Researcher: The target is an ArsR family transcriptional regulator from Chloroflexota: MSEYLSDADAITDFAAYPPPVEPAFFNTGVYQALADPKRLAILYALAKRPYHVMALAEELNMPQSTVSRHLRILRQQSLVTKERNGAFITYRLADRRIIQVMEVVRQIMSNLMEKKTAVLQE

The starting design is a 72-residue minibinder: NEVEYYLKELAKEAAKAPDKSEKELIKKALETLTYLFKDAKEEGTKESDILIAIIAAAAGMVVSLIKKANKN

Predicted structure:
């Protein structure tokens, strides 16, 4: 009676081995790309419209070299794309639905910052 | 699937939320991410697969942030 239990094993694998929340988040390239305040600011700006690097740097009051480095990271993770239009390179969100995802993150972070500030004032 | 796992975790955090405003915010987040996941899943393109990965990362990030904030 020592046969296998493939269905039971599948259920057990789901229950006994859920991916750990924190290590899984830190190990994904997409998660790491989103876990930086400057990269989030760049994504929020691109949610409004596409940008050349110089215009984005001016909008965010960041050095152009810093913006270029972060755009490369975001592009490597497929969060943004670039288009060449003659002499100019324009960056945009890879998928407009990313806007809604980023808004979810922003709203949660904003709420948690408000609670943290209130606790510290006590 | 990663998205489904993290959405289930987010639902658990909504149930644990210490106040009404946080509970409603987490419920709204869950609703939005679930809608986007179903939309991307039905699309079934390489572009939508990338969006699914982004949804998973965002859901995981939100769960981690909520757990960390409520732990303190």
């Amino acid at each position: 009676m020592s046969e296998y239990l493939s269905d039971a094993d599948a259920i057990t694998d789901f229950a006994a081995y859920p991916p750990p929340v924190e290590p899984a988040f830190f190990n994904t390239g997409v998660y790491q790309a989103l876990a930086d305040p400057k990269r989030l600011a760049i994504l929020y700006a691109l949610a409004k419209r596409p940008y050349h690097v110089m215009a984005l740097a001016e909008e965010l009051n960041m050095p152009q070299s810093t913006v270029s480095r972060h755009l490369r990271i975001l592009r490597q993770q497929s969060l943004v794309t670039k288009e060449r239009n003659g002499a100019f390179i324009t960056y945009r969100l890879a998928d407009r639905r990313i806007i809604q995802v980023m808004e979810v993150v922003r709203q949660i972070m904003s709420n948690l910052m408000e609670k943290k500030t209130a606790v510290l004032q006590e | 699937n990663e998205v489904e796992y993290y959405l289930k975790e987010l639902a658990k955090e909504a149930a644990k939320a210490p106040d009404k405003s946080e509970k409603e915010l987490i419920k709204k987040a869950l609703e939005t991410l679930t809608y986007l996941f179903k939309d991307a899943k039905e699309e079934g393109t390489k572009e939508s697969d990338i969006l699914i990965a982004i949804i998973a990362a965002a859901a995981g990030m939100v769960v981690s942030l909520i757990k960390k904030a409520n732990k303190n």

Where do they meet?

Modeller: Binder helices 2 and 3 cover a hydrophobic surface that includes target V30, Y31, L34, I98, V101, V105 and I108, with salt bridges to target R97 and K115. All structures and binding outcomes here are computed estimates, and none has been measured. Each variant is compared with the parent, the best design so far.

Researcher: What does Y to F at position 6, in helix 1, do?

Modeller: Predicted affinity holds level. Binder Y6 has no steady contact, while F6 touches target P20 and F26, apparently to little benefit. The parent stays.

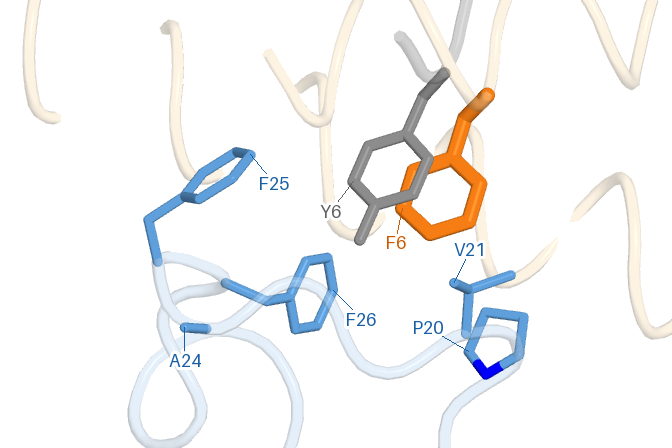
Y to F at position 6 near target P20 and F26, with the old side chain gray, the new one orange and target residues blue. Each close-up shows one of several predicted models, with close polar atoms joined by dashes; the text goes by what most predictions agree on, which may be fewer bonds.

Researcher: And L to E at position 25, in helix 2?

Modeller: Predicted affinity is about the same. Leucine lies against target Q107, I108 and N111; glutamate keeps only N111 but hydrogen-bonds to it, perhaps a fair exchange. It is not kept.

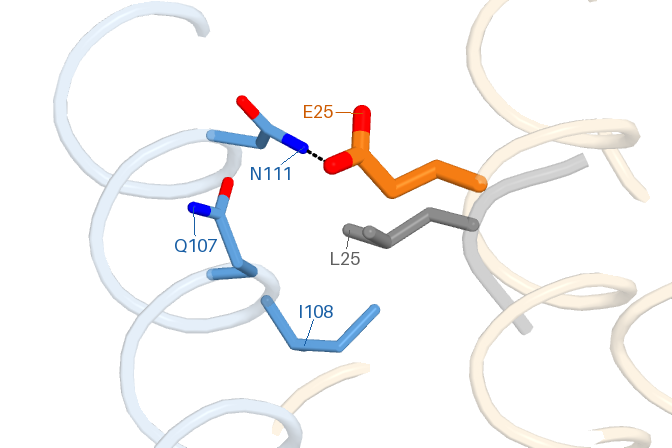
L to E at position 25, with target Q107, I108 and N111.

Researcher: What about I to M at position 26, A to G at 40, A to N at 58 and I to V at 66?

Modeller: Predicted affinity falls sharply, and the binder cannot be placed reliably. In the parent, I66 rests on target I108, while the other three only graze the target. Glycine may weaken helix 2, or asparagine may suit target V101 and V105 poorly, but no single replacement can be blamed.

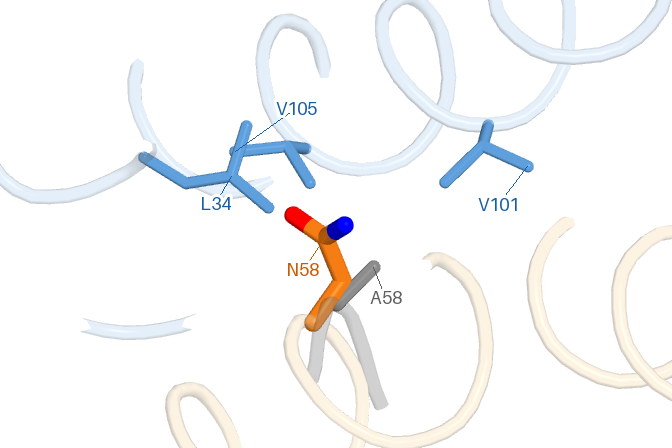
A to N at position 58, laid onto the parent's pose, with target L34, V101 and V105.

Researcher: I to V at position 54, in helix 3?

Modeller: Predicted affinity rises greatly, and this becomes the parent. Isoleucine contacts target L79 and I98; valine, a carbon smaller, meets L34, I98 and V101. Binder A53, I55 and S64 gain contacts too, suggesting that the smaller side chain lets the helix settle more snugly.

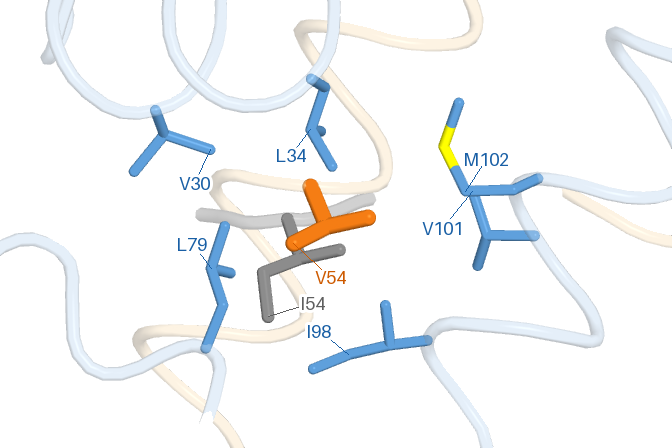
I to V at position 54, with target L34, L79, I98 and V101.

Researcher: E to S at position 42, A to E at 53, A to I at 57 and L to E at 65?

Modeller: Together they make predicted affinity fall. Position 42 has no steady contact either way. Binder E53 trades target V30 for N27, I57 spreads beyond Y31 to F26, V30 and L34, and E65 keeps M109 but loses Y17. New charges near hydrophobic groups could be the cost, though none is isolated.

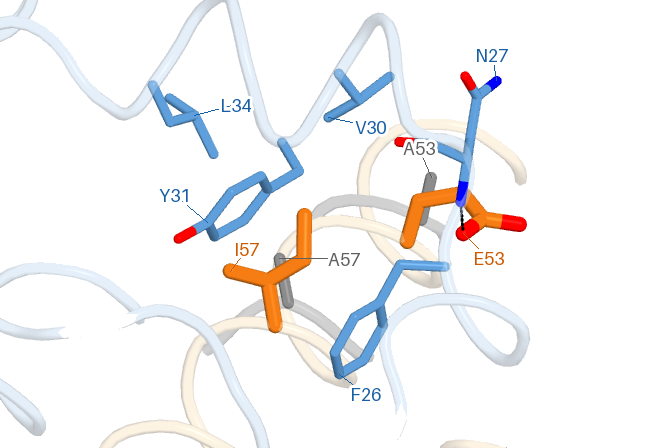
A to I at position 57 and A to E at 53, with target F26, N27, V30, Y31 and L34.

Researcher: L to K at position 65, alone?

Modeller: There is a steep fall in predicted affinity. Leucine contacts target Y17 and M109, whereas lysine lies along M109 and L112. With the glutamate variant, this suggests that either charge is unwelcome here.

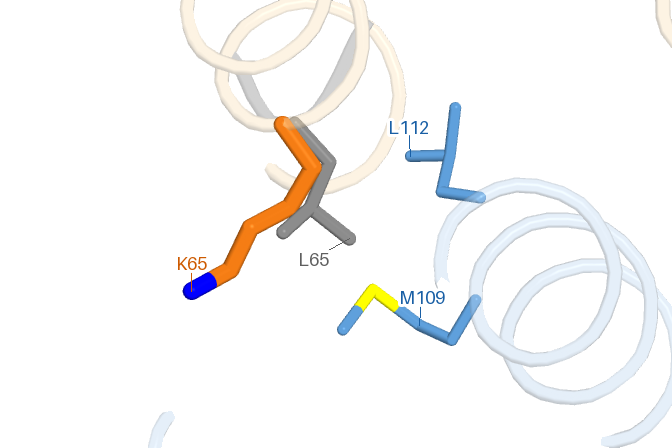
L to K at position 65, with the old binder laid onto the new pose beside target M109 and L112.

Researcher: E to D at position 2, A to L at 58, M to L at 61 and K to I at 68?

Modeller: Predicted affinity falls. Binder L58 reaches well into the hydrophobic surface, including target V101, M102 and V105, but L61 loses methionine's contacts with L34, A35 and V105. Binder D2 loses target F26, and I68 has no steady partner. The added bulk may crowd the interface, but the effects cannot be separated.

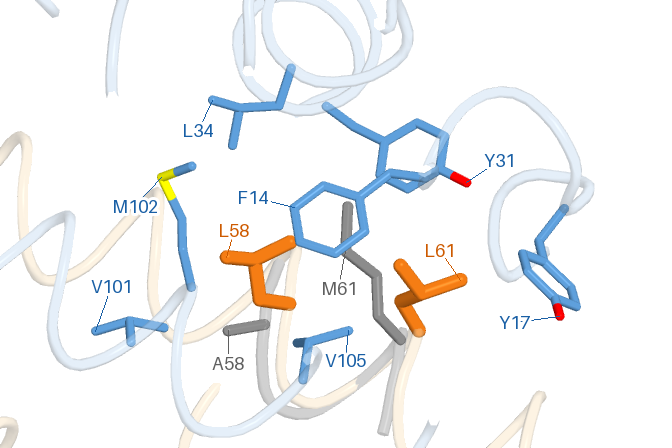
M to L at position 61 and A to L at 58, with target F14, Y31, L34, V101, M102 and V105.

Researcher: D to E at position 39, in helix 2?

Modeller: No real change in predicted affinity. Both acids form a salt bridge with target R97, so either length seems to serve. The parent stays.

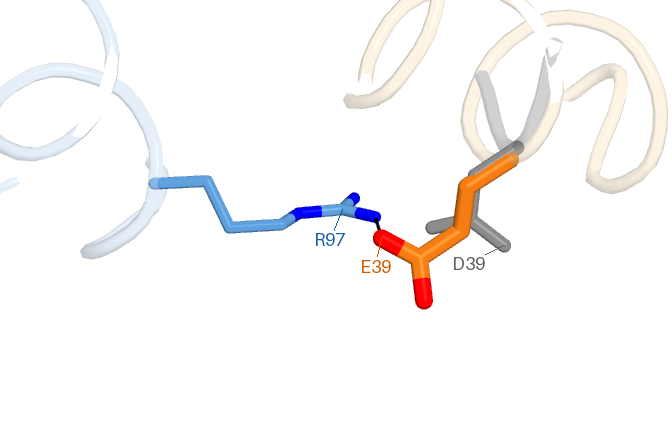
D to E at position 39, with target R97.

Researcher: G to S at position 60?

Modeller: Predicted affinity stays put. Glycine just brushes target P20, while serine rests on P20 and F26. Binder S64 loses P20 meanwhile, possibly offsetting that. Glycine remains.

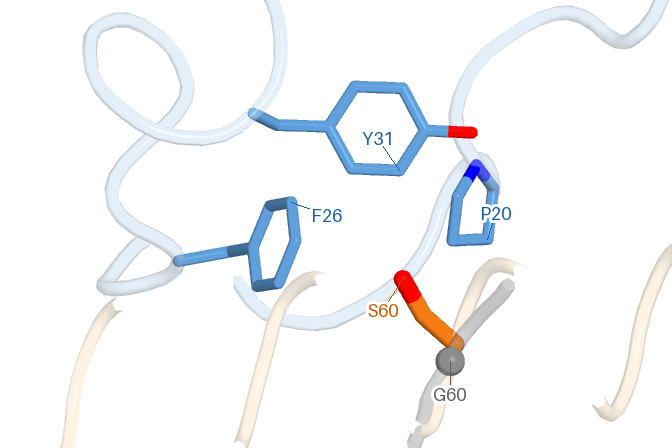
G to S at position 60, with target P20, F26 and Y31.

Researcher: I to T at position 50?

Modeller: This leaves predicted affinity much as it is. Both side chains touch target S78, a polar loop residue that presumably needs no hydrophobic partner. Isoleucine remains.

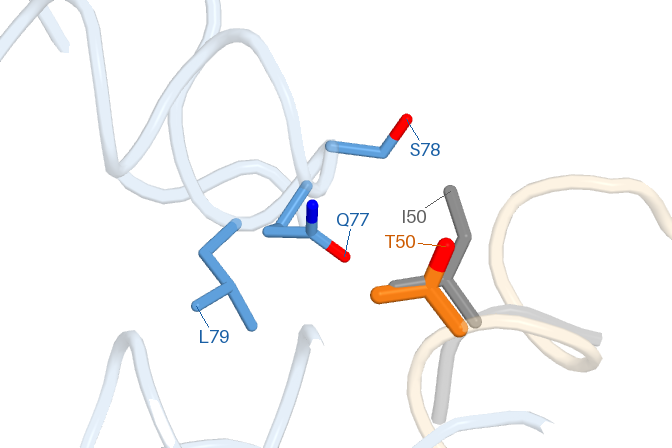
I to T at position 50, with target Q77, S78 and L79.

Researcher: M to K at position 61?

Modeller: Predicted affinity falls. Methionine nestles among target F14, Y31, L34, A35 and V105. Lysine keeps only F14, adding a hydrogen bond to its backbone, which probably cannot repay the lost hydrophobic contact.

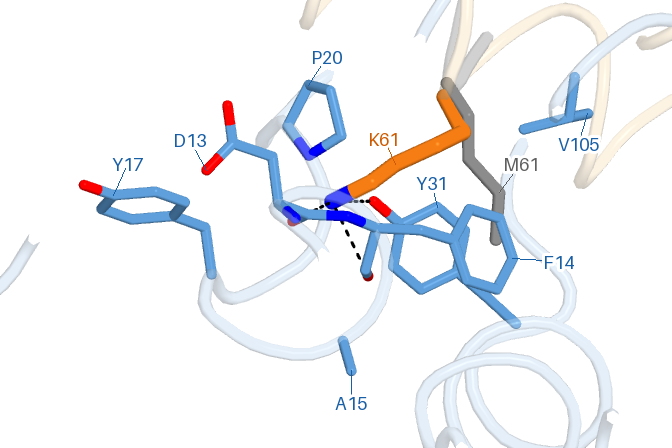
M to K at position 61, with target F14, Y31 and V105.

Researcher: And M to I at position 61?

Modeller: Here predicted affinity falls a long way. Isoleucine retains only target Y31. Being hydrophobic is evidently not enough: lysine, leucine and isoleucine all miss L34, A35 and V105, so the pocket seems to favor a long, unbranched, uncharged chain.

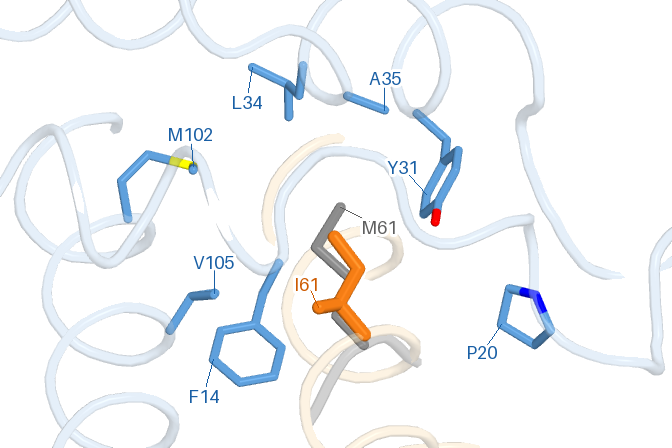
M to I at position 61, with target F14, Y31, L34, A35 and V105.

Researcher: N to Q at position 72, the binder's C terminus?

Modeller: Predicted affinity is essentially unchanged. Neither amide has a steady target contact, and the parent stays.

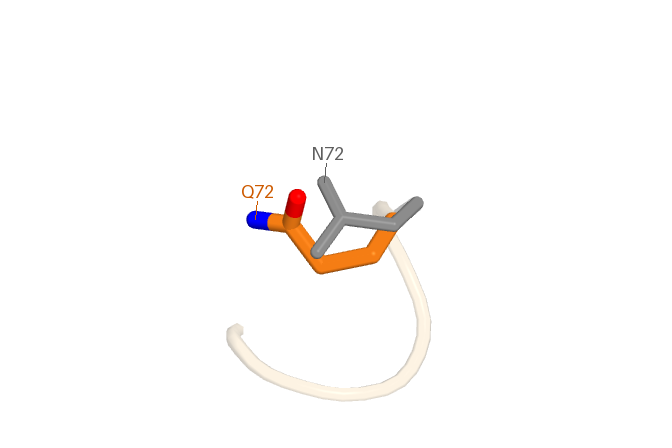
N to Q at position 72, with no target residue close enough to draw.

Researcher: S to V at position 64?

Modeller: Predicted affinity neither rises nor falls. Serine touches target P20, while valine merely skims E22, so the P20 contact looks dispensable. It is not adopted.

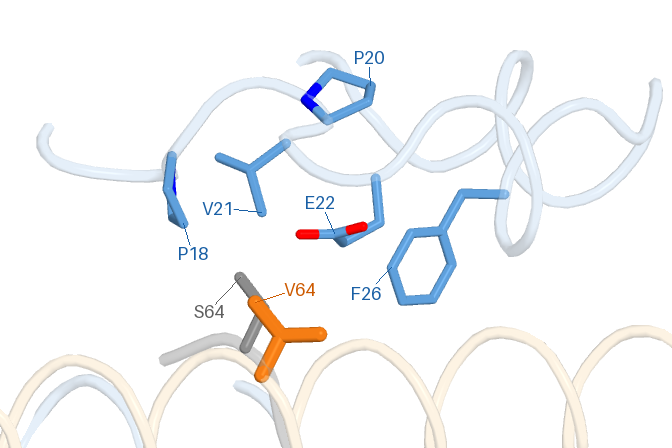
S to V at position 64, with target P20 and E22.

Researcher: L to E at position 25, now on the parent with V54?

Modeller: Again predicted affinity is level. Glutamate gives up target Q107 and I108 for a hydrogen bond to N111, as before. Leucine stays.

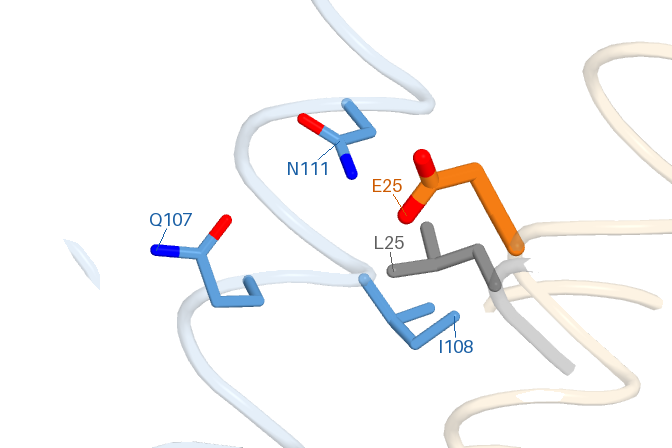
L to E at position 25, with target Q107, I108 and N111.

Researcher: E to L at position 22, E to Q at 47, L to V at 51 and K to E at 68?

Modeller: Predicted affinity rises, and all four pass into the new parent. Position 22 swaps a salt bridge with target K115 for hydrophobic contact with L112. Binder Q47 hydrogen-bonds to the backbone of target A94 and rests on D95, removing a negative charge near that acid. Binder V51 touches target D95 and R97 instead of R97 and I98, and E68 has no steady contact. Which replacement matters most is unresolved.

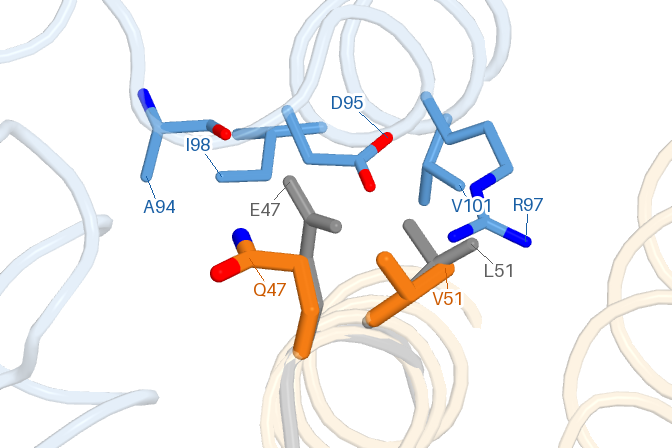
L to V at position 51 and E to Q at 47, with target A94, D95, R97 and I98.

Researcher: I to D at position 66?

Modeller: Predicted affinity falls severely, with no dependable pose left. Isoleucine sits on target I108, and a short, charged side chain is probably costly against that hydrophobic partner.

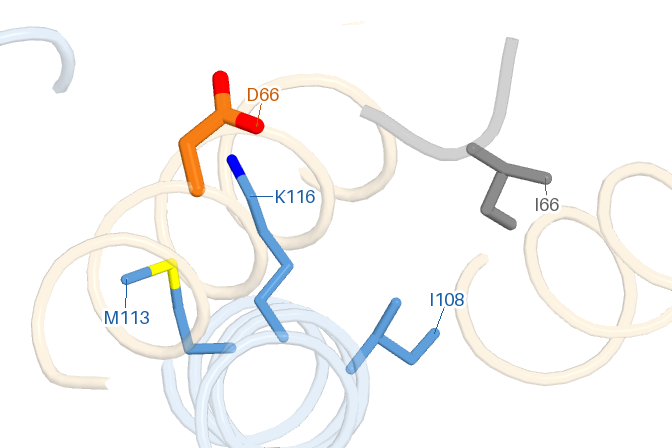
I to D at position 66, laid onto the parent's pose, with target I108, M113 and K116.

Researcher: L to M at position 22, E to Q at 43, V to F at 51 and A to E at 57?

Modeller: Predicted affinity falls, and the pose shifts. Binder M22 keeps target L112, but position 43 exchanges its salt bridge to R97 for a hydrogen bond. Binder F51 extends to target I98 and V101, while E57 leaves Y31 for the backbone of G29 and V30. Bulk at 51 or 57 may displace the helix, though neither is tested alone.

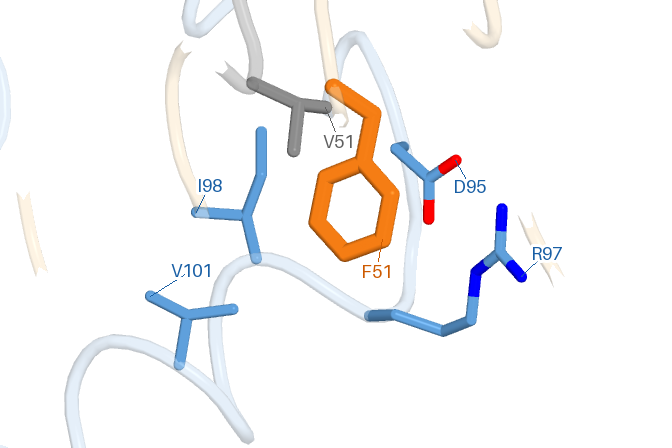
V to F at position 51, with target D95, R97, I98 and V101.

Researcher: Which design is best overall, and what does this target want?

Modeller: The parent carrying L22, Q47, V51, V54 and E68, with a confidently modelled interface and predicted affinity far above the start: NEVEYYLKELAKEAAKAPDKSLKELIKKALETLTYLFKDAKEEGTKQSDIVIAVIAAAAGMVVSLIKEANKN

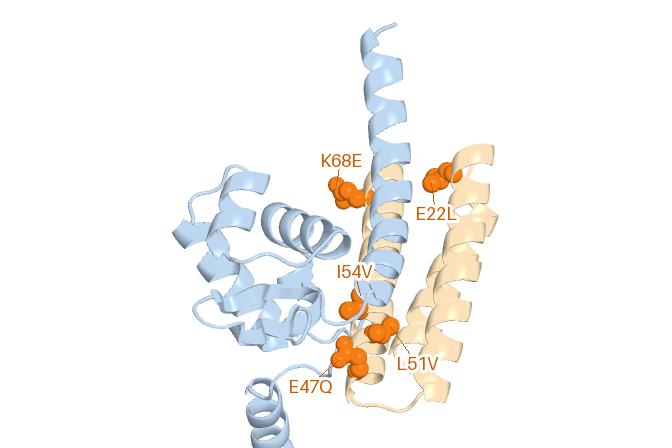
The final complex, with the target pale blue, the binder pale orange and side chains that differ from the start as orange spheres.

The predictions favor a closely fitted hydrophobic face on binder helix 3: valine at 54 against target L34, I98 and V101, methionine at 61 beside Y31, L34 and A35, leucine at 65 on M109, and isoleucine at 66 on I108. Around it, the best design has acids at 39 and 43 for target R97 and, on evidence from a combined variant, L22, Q47 and V51. Binder positions 6, 25, 50, 60, 64 and 72 tolerate the replacements tried.

The predictions argue against charge at 61, 65 or 66 and branching at 61. Less certainly, they discourage enlarging the alanines at 53, 57 and 58, since extra contact alone does not ensure higher predicted affinity.